Shaping a minibinder for YceD

How do you grip a surface where oily side chains sit among charged ones? Covering a hydrophobic group is usually rewarding, but stripping water from a nearby charge is costly unless a partner takes its place. That is the problem posed by this site on YceD, the large ribosomal RNA subunit accumulation protein from a Gammaproteobacteria bacterium.

The target sequence: MSSQLPLRINPRRLAEQQARLRDTLPLARLKRLGRLLMTSDGLTASSGTVYVSLSFGHNAGGLTVVAGEIRTRLEMECQRCLRPYMQSIDRRFELVLARGEVEAERLLSEYEVLELGDTDIFSQDLIEDELLLSMPLIPAHADAALCEKVKPARQTAHANVVNAAGDTPPARNPFSVLKNFKTS

The starting minibinder, 89 residues long: QREIEEFELRFYRNGRLVFRGIFVRPKRSKSRRAKERFEEALEILKEYGLDSLVDFFEENEEEIIKFGGMPLSPEPDDEEGEEIIEIIQ

The two are predicted to dock like this:
């Protein structure tokens, strides 16, 4: 029996109940994914709908499993022609729950793994993660004939080099080394 | 230290923006697909002739592989000159 998707879920408890959840949510609720979307009018596209189906249970080996399907359409920039297009996503996945890093590493050799104890998670985080992991690295029209070869919408050189020396304190470098390299 | 949740990478050649990508960290950053996605990204960078970015990605694989994301607008450029990689959080 399917039920709506709560904002917070306990996947292990849902698996004990063999729960099935089916719902829709507004695309606008997925803030991290929204950073990657494009609109034709320059505003973040936020009007789409995400369809979600999740099943919780155990596999034959007794491992706790979350299986799901996520369907949506995303407005993205085609990397072949640099024009907007609608990317259809139909992500199907199965995650095995692991307790702690050691079990997660061991299970990763055979399964996709969600490291999770007995706590609740935001259901949106689970959905958003799977979408982020399923996005094409090079979004493009499915058929090159659908592309229009026009000049890119982006400006010429502008470098953020607006080089705003002195506009804020230095942020921490995430890679501990900001590589300044030059062509030899 | 606090984990980085997202960053924007910009690559310039002679002051011209040649590549921009936004990378967002999934909460489950370990994935059987992580290495595959990283290798796919390298192939794309090589295809567009962005060898300096390929080197940068390879040198920083351990950190970059934790992210999902995509190039927003790679633009091939065969000019030579000064190259700058900028990371924006």
């Amino acid at each position: 029996m399917s039920s709506q998707l709560p904002l917070r879920i306990n996947p292990r408890r849902l698996a004990e109940q063999q729960a099935r959840l089916r719902d829709t949510l507004p695309l606008a609720r997925l803030k991290r994914l929204g950073r990657l979307l494009m609109t034709s009018d320059g505003l973040t596209a936020s009007s789409g709908t995400v369809y979600v189906s999740l099943s919780f249970g155990h596999n034959a080996g007794g491992l706790t499993v979350v299986a799901g399907e996520i369907r949506t359409r995303l407005e993205m920039e085609c990397q072949r022609c640099l024009r907007p297009y609608m990317q259809s996503i139909d992500r199907r996945f199965e995650l095995v729950l692991a307790r702690g890093e050691v079990e997660a590493e061991r299970l990763l050799s055979e399964y996709e793994v969600l490291e999770l104890g007995d706590t609740d998670i935001f259901s949106q985080d689970l959905i958003e993660d799977e979408l982020l992991l399923s996005m094409p690295l090079i979004p493009a029209h499915a058929d090159a004939a659908l592309c229009e070869k026009v000049k890119p919408a982006r400006q010429t050189a502008h470098a953020n080099v607006v080089n705003a020396a002195g506009d804020t304190p230095p942020a921490r470098n995430p890679f501990s080394v900001l590589k300044n390299f030059k062509t030899s | 230290q606090r984990e980085i949740e997202e960053f924007e990478l910009r690559f310039y050649r002679n002051g011209r923006l040649v590549f921009r990508g936004i990378f967002v960290r999934p909460k489950r950053s370990k994935s059987r697909r992580a290495k595959e996605r990283f290798e796919e990204a390298l192939e794309i960078l090589k295809e567009y002739g962005l060898d300096s970015l390929v080197d940068f990605f390879e040198e920083n694989e351990e950190e970059i592989i934790k992210f999902g994301g995509m190039p927003l607008s790679p633009e091939p450029d065969d000019e030579e000159g000064e190259e700058i990689i900028e990371i924006i959080q």

Every structure and every change in binding described here is computed, not measured. Each variant is built on and compared with the working design, the best one so far.

Binder Glu40, in the first helix, has no lasting contact with the target. Does changing Glu40 to Lys leave binding intact? Yes, predicted binding is essentially untouched. The binder shifts, but lysine finds no steady partner either, which may be why the charge reversal matters so little. Glu40 stays.

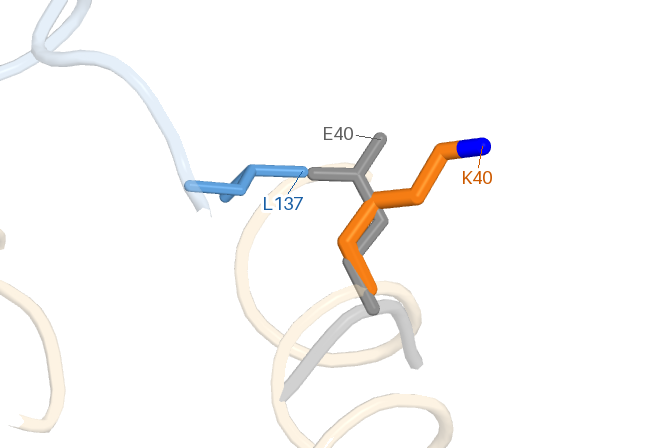
Glu40 to Lys near target Leu137, with the old side chain in gray, the new one in orange and the target in blue. These views use one predicted model apiece and draw its polar contacts as dashes; the text follows the consensus of the predictions, so the two can differ.

Binder Lys30, in a loop, forms salt bridges with target Glu101 and Glu105, while Met70, in the third strand, rests against target Leu36, Met76 and Pro139. Would Lys30 to Glu with Met70 to Gln make a stronger or weaker binder? Weaker, by prediction, so both are dropped. Glu30 gives up the bridges and lands beside the like-charged target Glu112, and the more polar Gln70 loses target Met76. Either could be responsible.

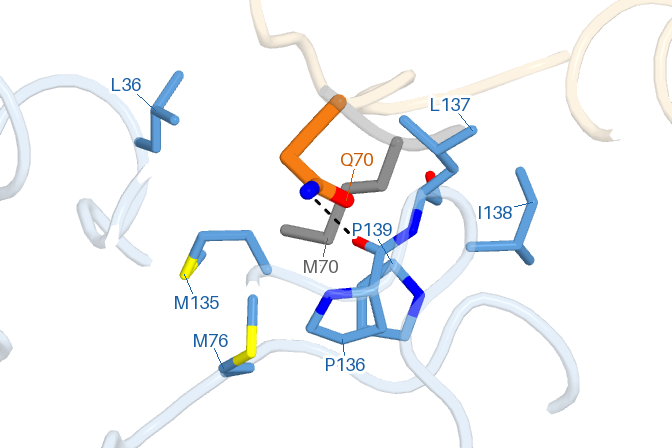
Met70 to Gln among target Leu36, Met76 and Pro139.

Binder Pro74, in the third strand, grazes target Gln79, and Ile85, in the fourth, has no steady partner. Is Pro74 to Ser with Ile85 to Trp worth pursuing? Not for binding, which is predicted to stay about the same. Ser74 hydrogen-bonds to target Gln79 and Trp85 meets target Pro174, but contacts lost along the third strand may offset these gains. Neither change is kept.

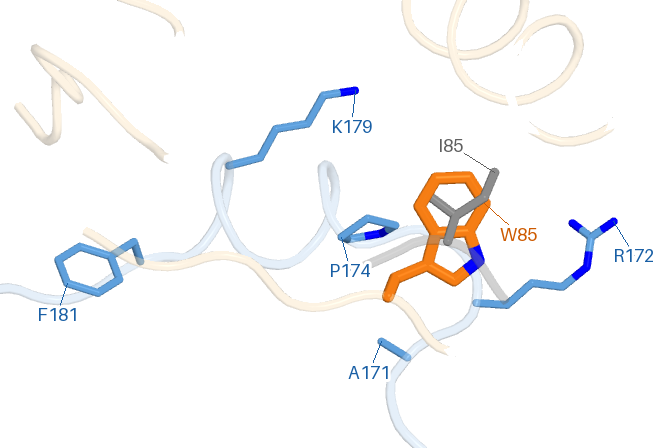
Ile85 to Trp near target Pro174, Lys179 and Phe181.

Binder Arg37, in the first helix, hydrogen-bonds to the backbone of target Met135, and Met70 lies on its hydrophobic patch. Arg37 to Asp with Met70 to Pro: good idea or bad idea? Bad idea; predicted binding drops, and the pair is discarded. The binder moves, Asp37 holds on to nothing, and Pro70 retains only target Pro139. Aspartate cannot donate the hydrogen bond and proline tends to disrupt strands, so both are suspects.

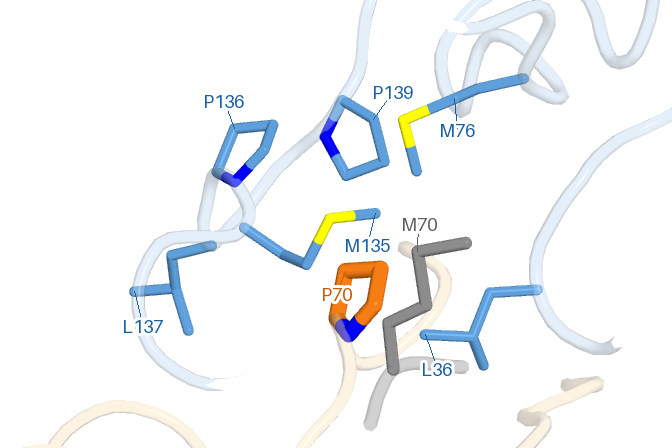
Met70 to Pro beside target Leu36, Met76 and Pro139.

Binder Tyr12, in the first strand, brushes target Asn160. Binder Arg33, in the first helix, hydrogen-bonds to the backbone of target Leu133 but sits near the positive target Arg91. Tyr12 to Phe with Arg33 to Lys: keep or toss? Either, as modelled binding is unaffected, and the working design stands. Phe12 has no steady contact and Lys33 only skims target Glu112, suggesting that the old contacts add little overall.

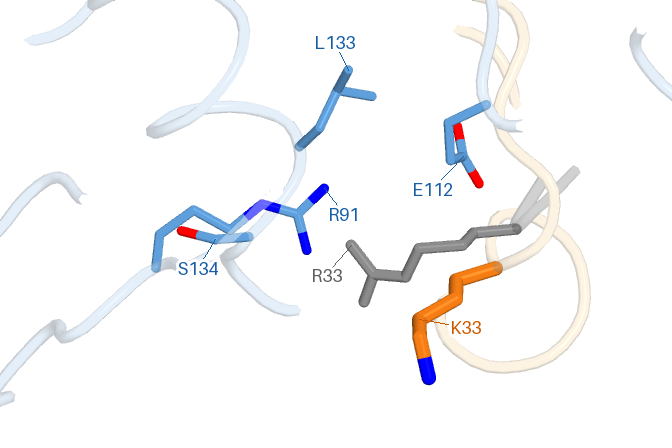
Arg33 to Lys near target Arg91, Glu112 and Leu133.

Binder Ser73, in the third strand, hydrogen-bonds to target Glu77 and, through its backbone, to target Gln79. Does Ser73 to Arg leave binding intact? Yes, the prediction hardly moves, and serine stays. Arginine loses the Glu77 bond but leans on Gln79 and preserves the backbone bond, perhaps an even trade.

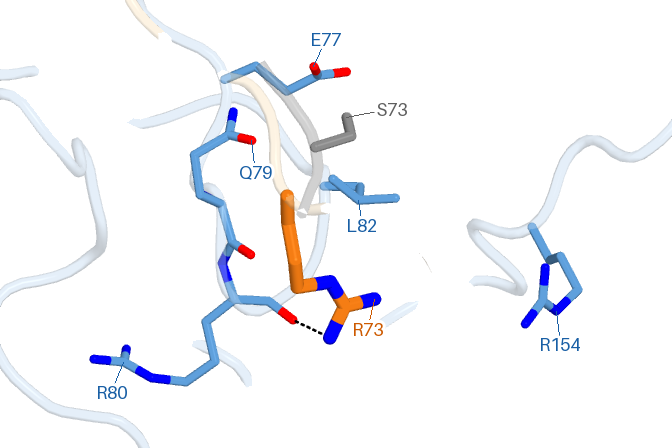
Ser73 to Arg beside target Glu77 and Gln79.

Binder Val24, in the second strand, touches target Arg32, Leu36 and Leu132. In the following loop, binder Arg28 contacts target Leu95 and Leu114 and pairs with target Glu112 and Glu130, close to target Arg91. Would Val24 to Ser with Arg28 to Tyr bind more strongly or more weakly? More strongly, the prediction says, and this becomes the working design.

Ser24 keeps only target Leu132. Tyr28 settles against target Leu114, Leu116, Ile121 and Asp125, and its backbone bonds to that of target Glu115. An aromatic ring plausibly suits this largely hydrophobic spot and avoids repulsion from Arg91, though this variant alone cannot divide the credit.

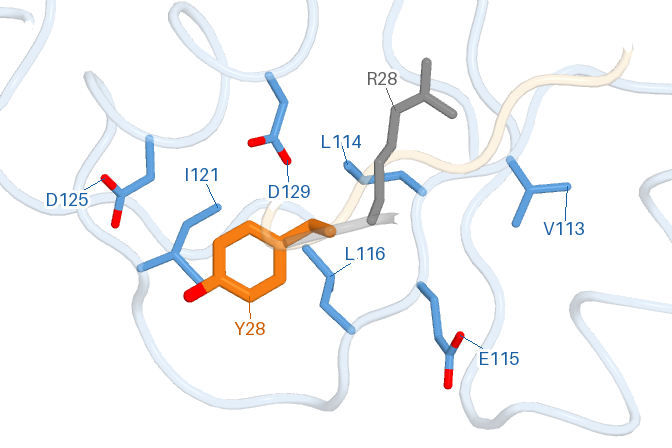
Arg28 to Tyr among target Leu114, Leu116, Ile121 and Asp125.

With binder Tyr28 lying on that patch and Ser24 in place, is Tyr28 to Arg worth pursuing? No, it is predicted to bind far worse. Arginine recovers its salt bridges but returns to the vicinity of target Arg91 and abandons target Leu116, Ile121 and the Glu115 backbone. This isolates position 28: the fit of tyrosine seems worth more than the charge pairs, and it stays.

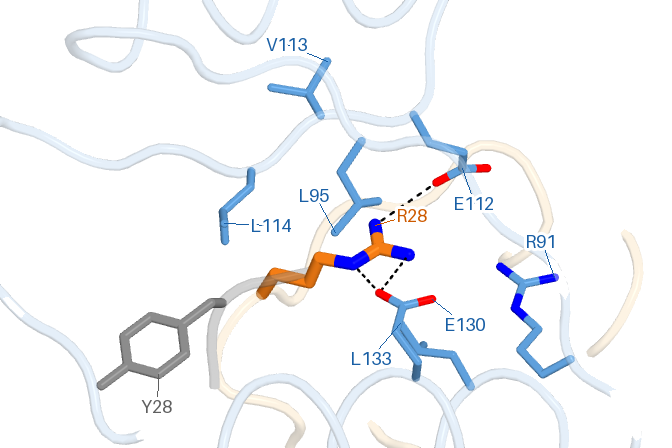
Tyr28 to Arg near target Arg91, Glu112, Leu114 and Glu130.

Binder Glu6, in the first strand, forms a salt bridge with target Arg35. Is Glu6 to Asp a good idea or a bad one? A good one; predicted affinity rises sharply, and Asp6 joins the working design. The bridge survives on a side chain one carbon shorter, and the binder repositions. Its Ile44 and Leu72 now touch target Leu137, with Leu72 adding a backbone-to-backbone hydrogen bond. The gain may come from this new seating more than from the bridge itself.

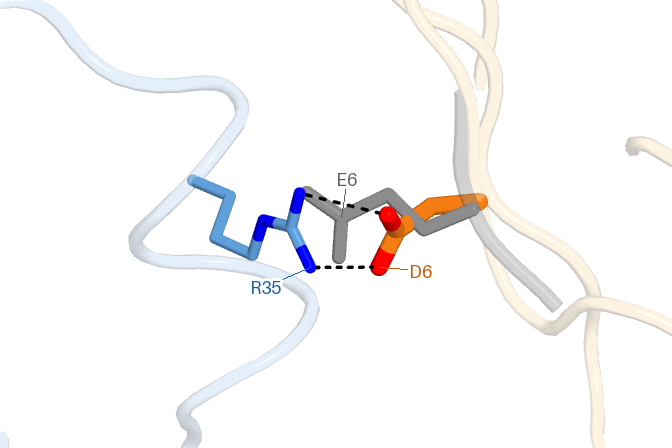
Glu6 to Asp beside target Arg35.

Binder Phe56, in the second helix, presses against target Phe175. Phe56 to Val: keep or toss? Either would do, since computed binding is about the same, and Phe56 remains. Valine touches target Phe181 instead, so one hydrophobic contact may stand in for another.

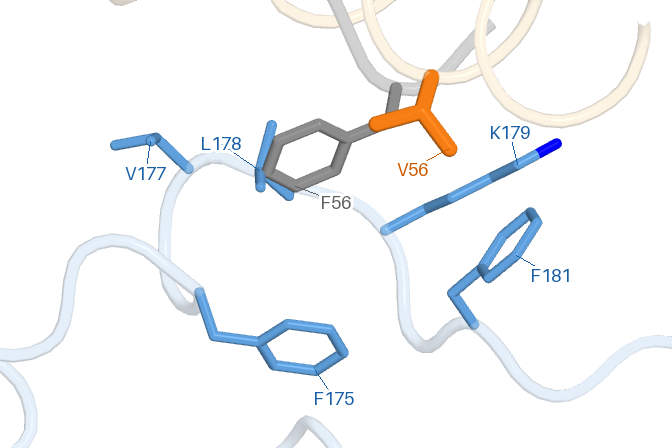
Phe56 to Val near target Phe175, Leu178 and Phe181.

In the binder's third strand, Gly69 lightly contacts target Leu36, Leu132 and Met135, and Pro71 sits against target Leu36 and Pro139. Does Gly69 to Leu with Pro71 to Tyr leave binding intact? No, it impairs predicted binding, and neither is kept. Leu69 lies against target Leu36 and Met135, and Tyr71 extends its reach to target Met76 and Gln79. These added contacts do not explain the loss.

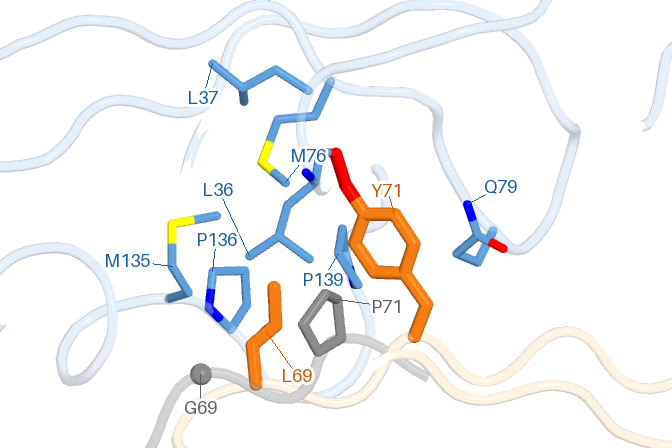
Gly69 to Leu and Pro71 to Tyr among target Leu36, Met76, Gln79, Met135 and Pro139.

Binder Arg37 bonds to the backbone of target Met135 and touches target Leu137, while Pro71 still rests on target Leu36 and Pro139. Would you call Arg37 to Lys with Pro71 to Lys stronger or weaker? Stronger, in the prediction, and both enter the working design.

Lys37 hydrogen-bonds to the backbones of target Leu132, Leu133 and Met135. Lys71 keeps proline's contacts and adds bonds to the backbones of target Leu36 and Met38. Both sites lie where a target helix ends, and the exposed carbonyl oxygens there probably welcome a positive donor. The share owed to each lysine is unknown.

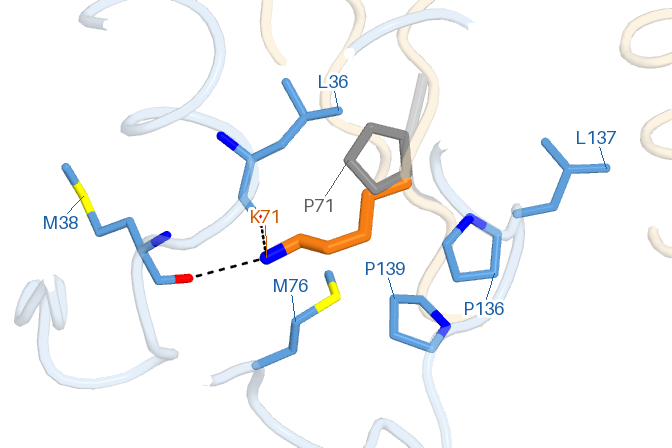
Pro71 to Lys beside target Leu36, Met38 and Pro139.

Binder Lys27, in the loop, touches target Arg32 and pairs with target Asp125. Binder Arg33 now pairs with target Glu130 and leans on target Leu133. Is Lys27 to Phe with Arg33 to Lys worth pursuing? Not for binding, which is predicted to be comparable, so the working design stands. Both salt bridges vanish, but Phe27 keeps the same neighbours and the backbone bond to target Asp129. Those bridges appear dispensable.

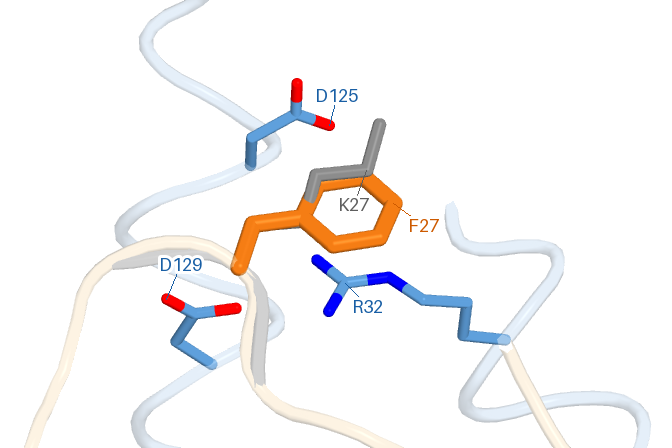
Lys27 to Phe near target Arg32, Asp125 and Asp129.

In the binder's first strand, Phe7 contacts target Phe175 and Glu8 just reaches target Arg35. Phe7 to Asp with Glu8 to Gln: good idea or bad idea? Bad idea; modelled binding falls, and both are rejected. Neither new residue holds a target contact, and binder Asn60 also slips off Phe175. Trading an aromatic ring for a charge is the likelier cause, though it is not tested alone.

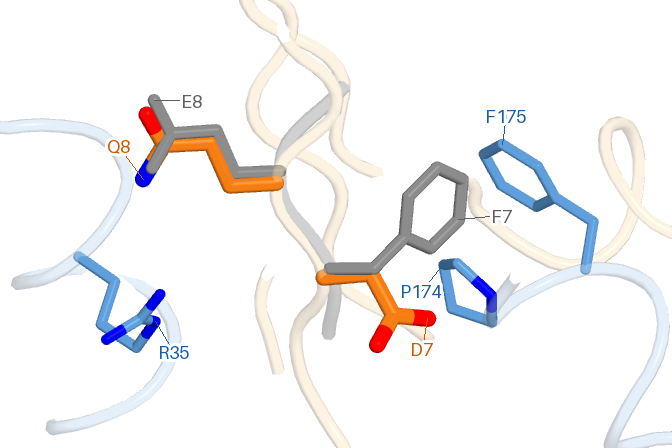
Phe7 to Asp and Glu8 to Gln near target Arg35, Pro174 and Phe175.

In the binder's loops, Glu3 has no steady target contact and Glu75 forms a salt bridge with target Arg154. Glu3 to Arg with Glu75 to Met: keep or toss? Either; predicted binding holds steady, and the glutamates stay. Arg3 remains free, and Met75 still lies along Arg154, hinting that the charge pair contributes little.

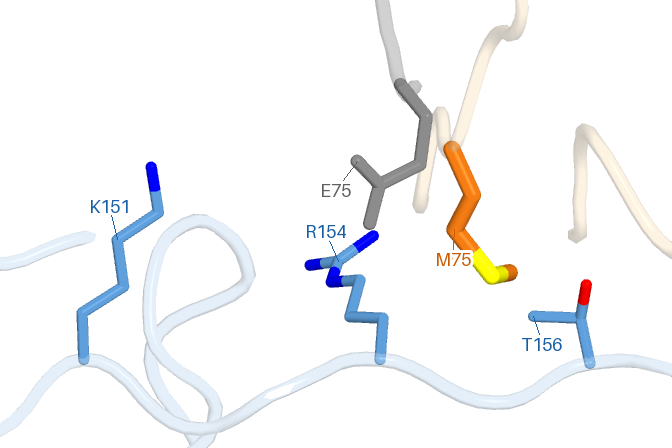
Glu75 to Met near target Lys151, Arg154 and Thr156.

Binder Pro26, in the loop after the second strand, nestles against target Asp129 and Leu133. Does Pro26 to Leu leave binding intact? Yes, it is essentially unchanged in the prediction, and proline stays. Leucine adds target Leu132, but binder Lys27 loses its salt bridge and Tyr28 exchanges one hydrogen bond for another. Gains and losses may cancel.

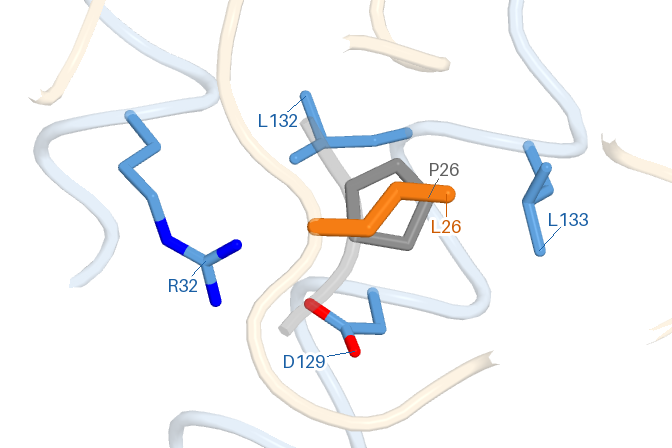
Pro26 to Leu beside target Asp129, Leu132 and Leu133.

Binder Tyr28 contacts target Leu114, Leu116, Ile121 and Asp125, while Glu82, in another loop, has no steady partner. Would Tyr28 to Arg with Glu82 to Asp give a stronger or weaker binder? Far weaker, by prediction, so neither is adopted. Asp82 stays unengaged, and Arg28 again swaps much of tyrosine's packing for salt bridges near target Arg91. Given the earlier single change, arginine is the probable cause.

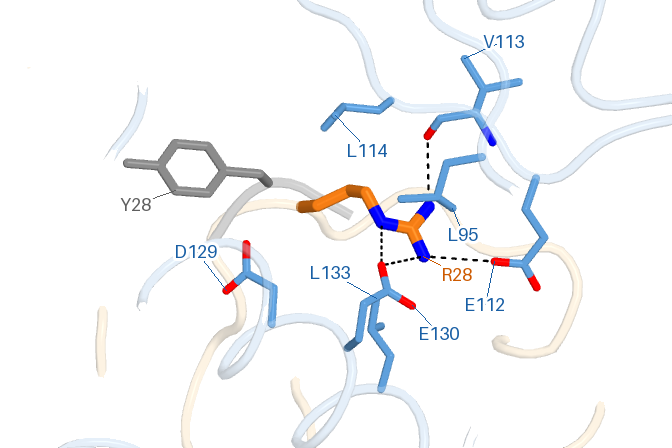
Tyr28 to Arg among target Glu112, Val113, Leu114 and Glu130.

The best design overall carries Glu6 to Asp, Val24 to Ser, Arg28 to Tyr, Arg37 to Lys and Pro71 to Lys. It is predicted to bind far better than the start, with a confidently modelled interface.

Its sequence: QREIEDFELRFYRNGRLVFRGIFSRPKYSKSRRAKEKFEEALEILKEYGLDSLVDFFEENEEEIIKFGGMKLSPEPDDEEGEEIIEIIQ

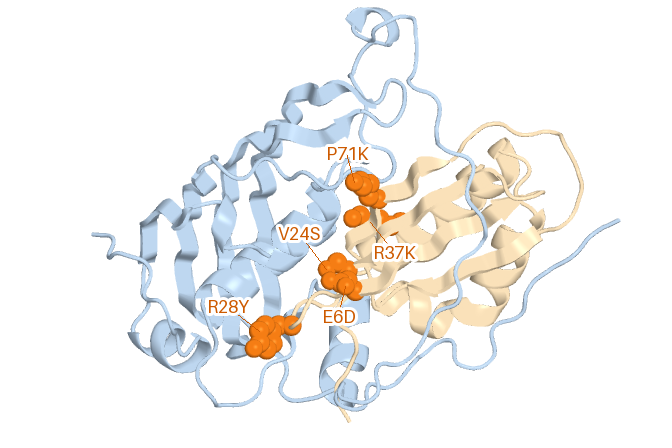
The whole final complex, with the target in pale blue, the binder in pale orange and the side chains that differ from the start as orange spheres.

So what does YceD want from a binder? The predictions most clearly favor tyrosine at binder position 28, against target Leu114, Leu116 and Ile121, and the short acid aspartate at position 6, facing target Arg35. They also favor lysines at binder positions 37 and 71, tested as a pair, donating hydrogen bonds to the target's backbone. Around these, the modelled interface uses hydrophobic side chains: binder Phe7 on target Phe175, and binder Ile44, Met70 and Leu72 on target Leu137. Binder Ser24 has no demonstrated benefit of its own.

The predictions argue most strongly against arginine at binder position 28. With less certainty, because the changes come in pairs, they disfavor acids at 7, 30 and 37, glutamine or proline at 70, and leucine at 69 together with tyrosine at 71. Several salt bridges can go at little computed cost, so the features to protect are well-fitted hydrophobic contacts and hydrogen bonds to the target's backbone.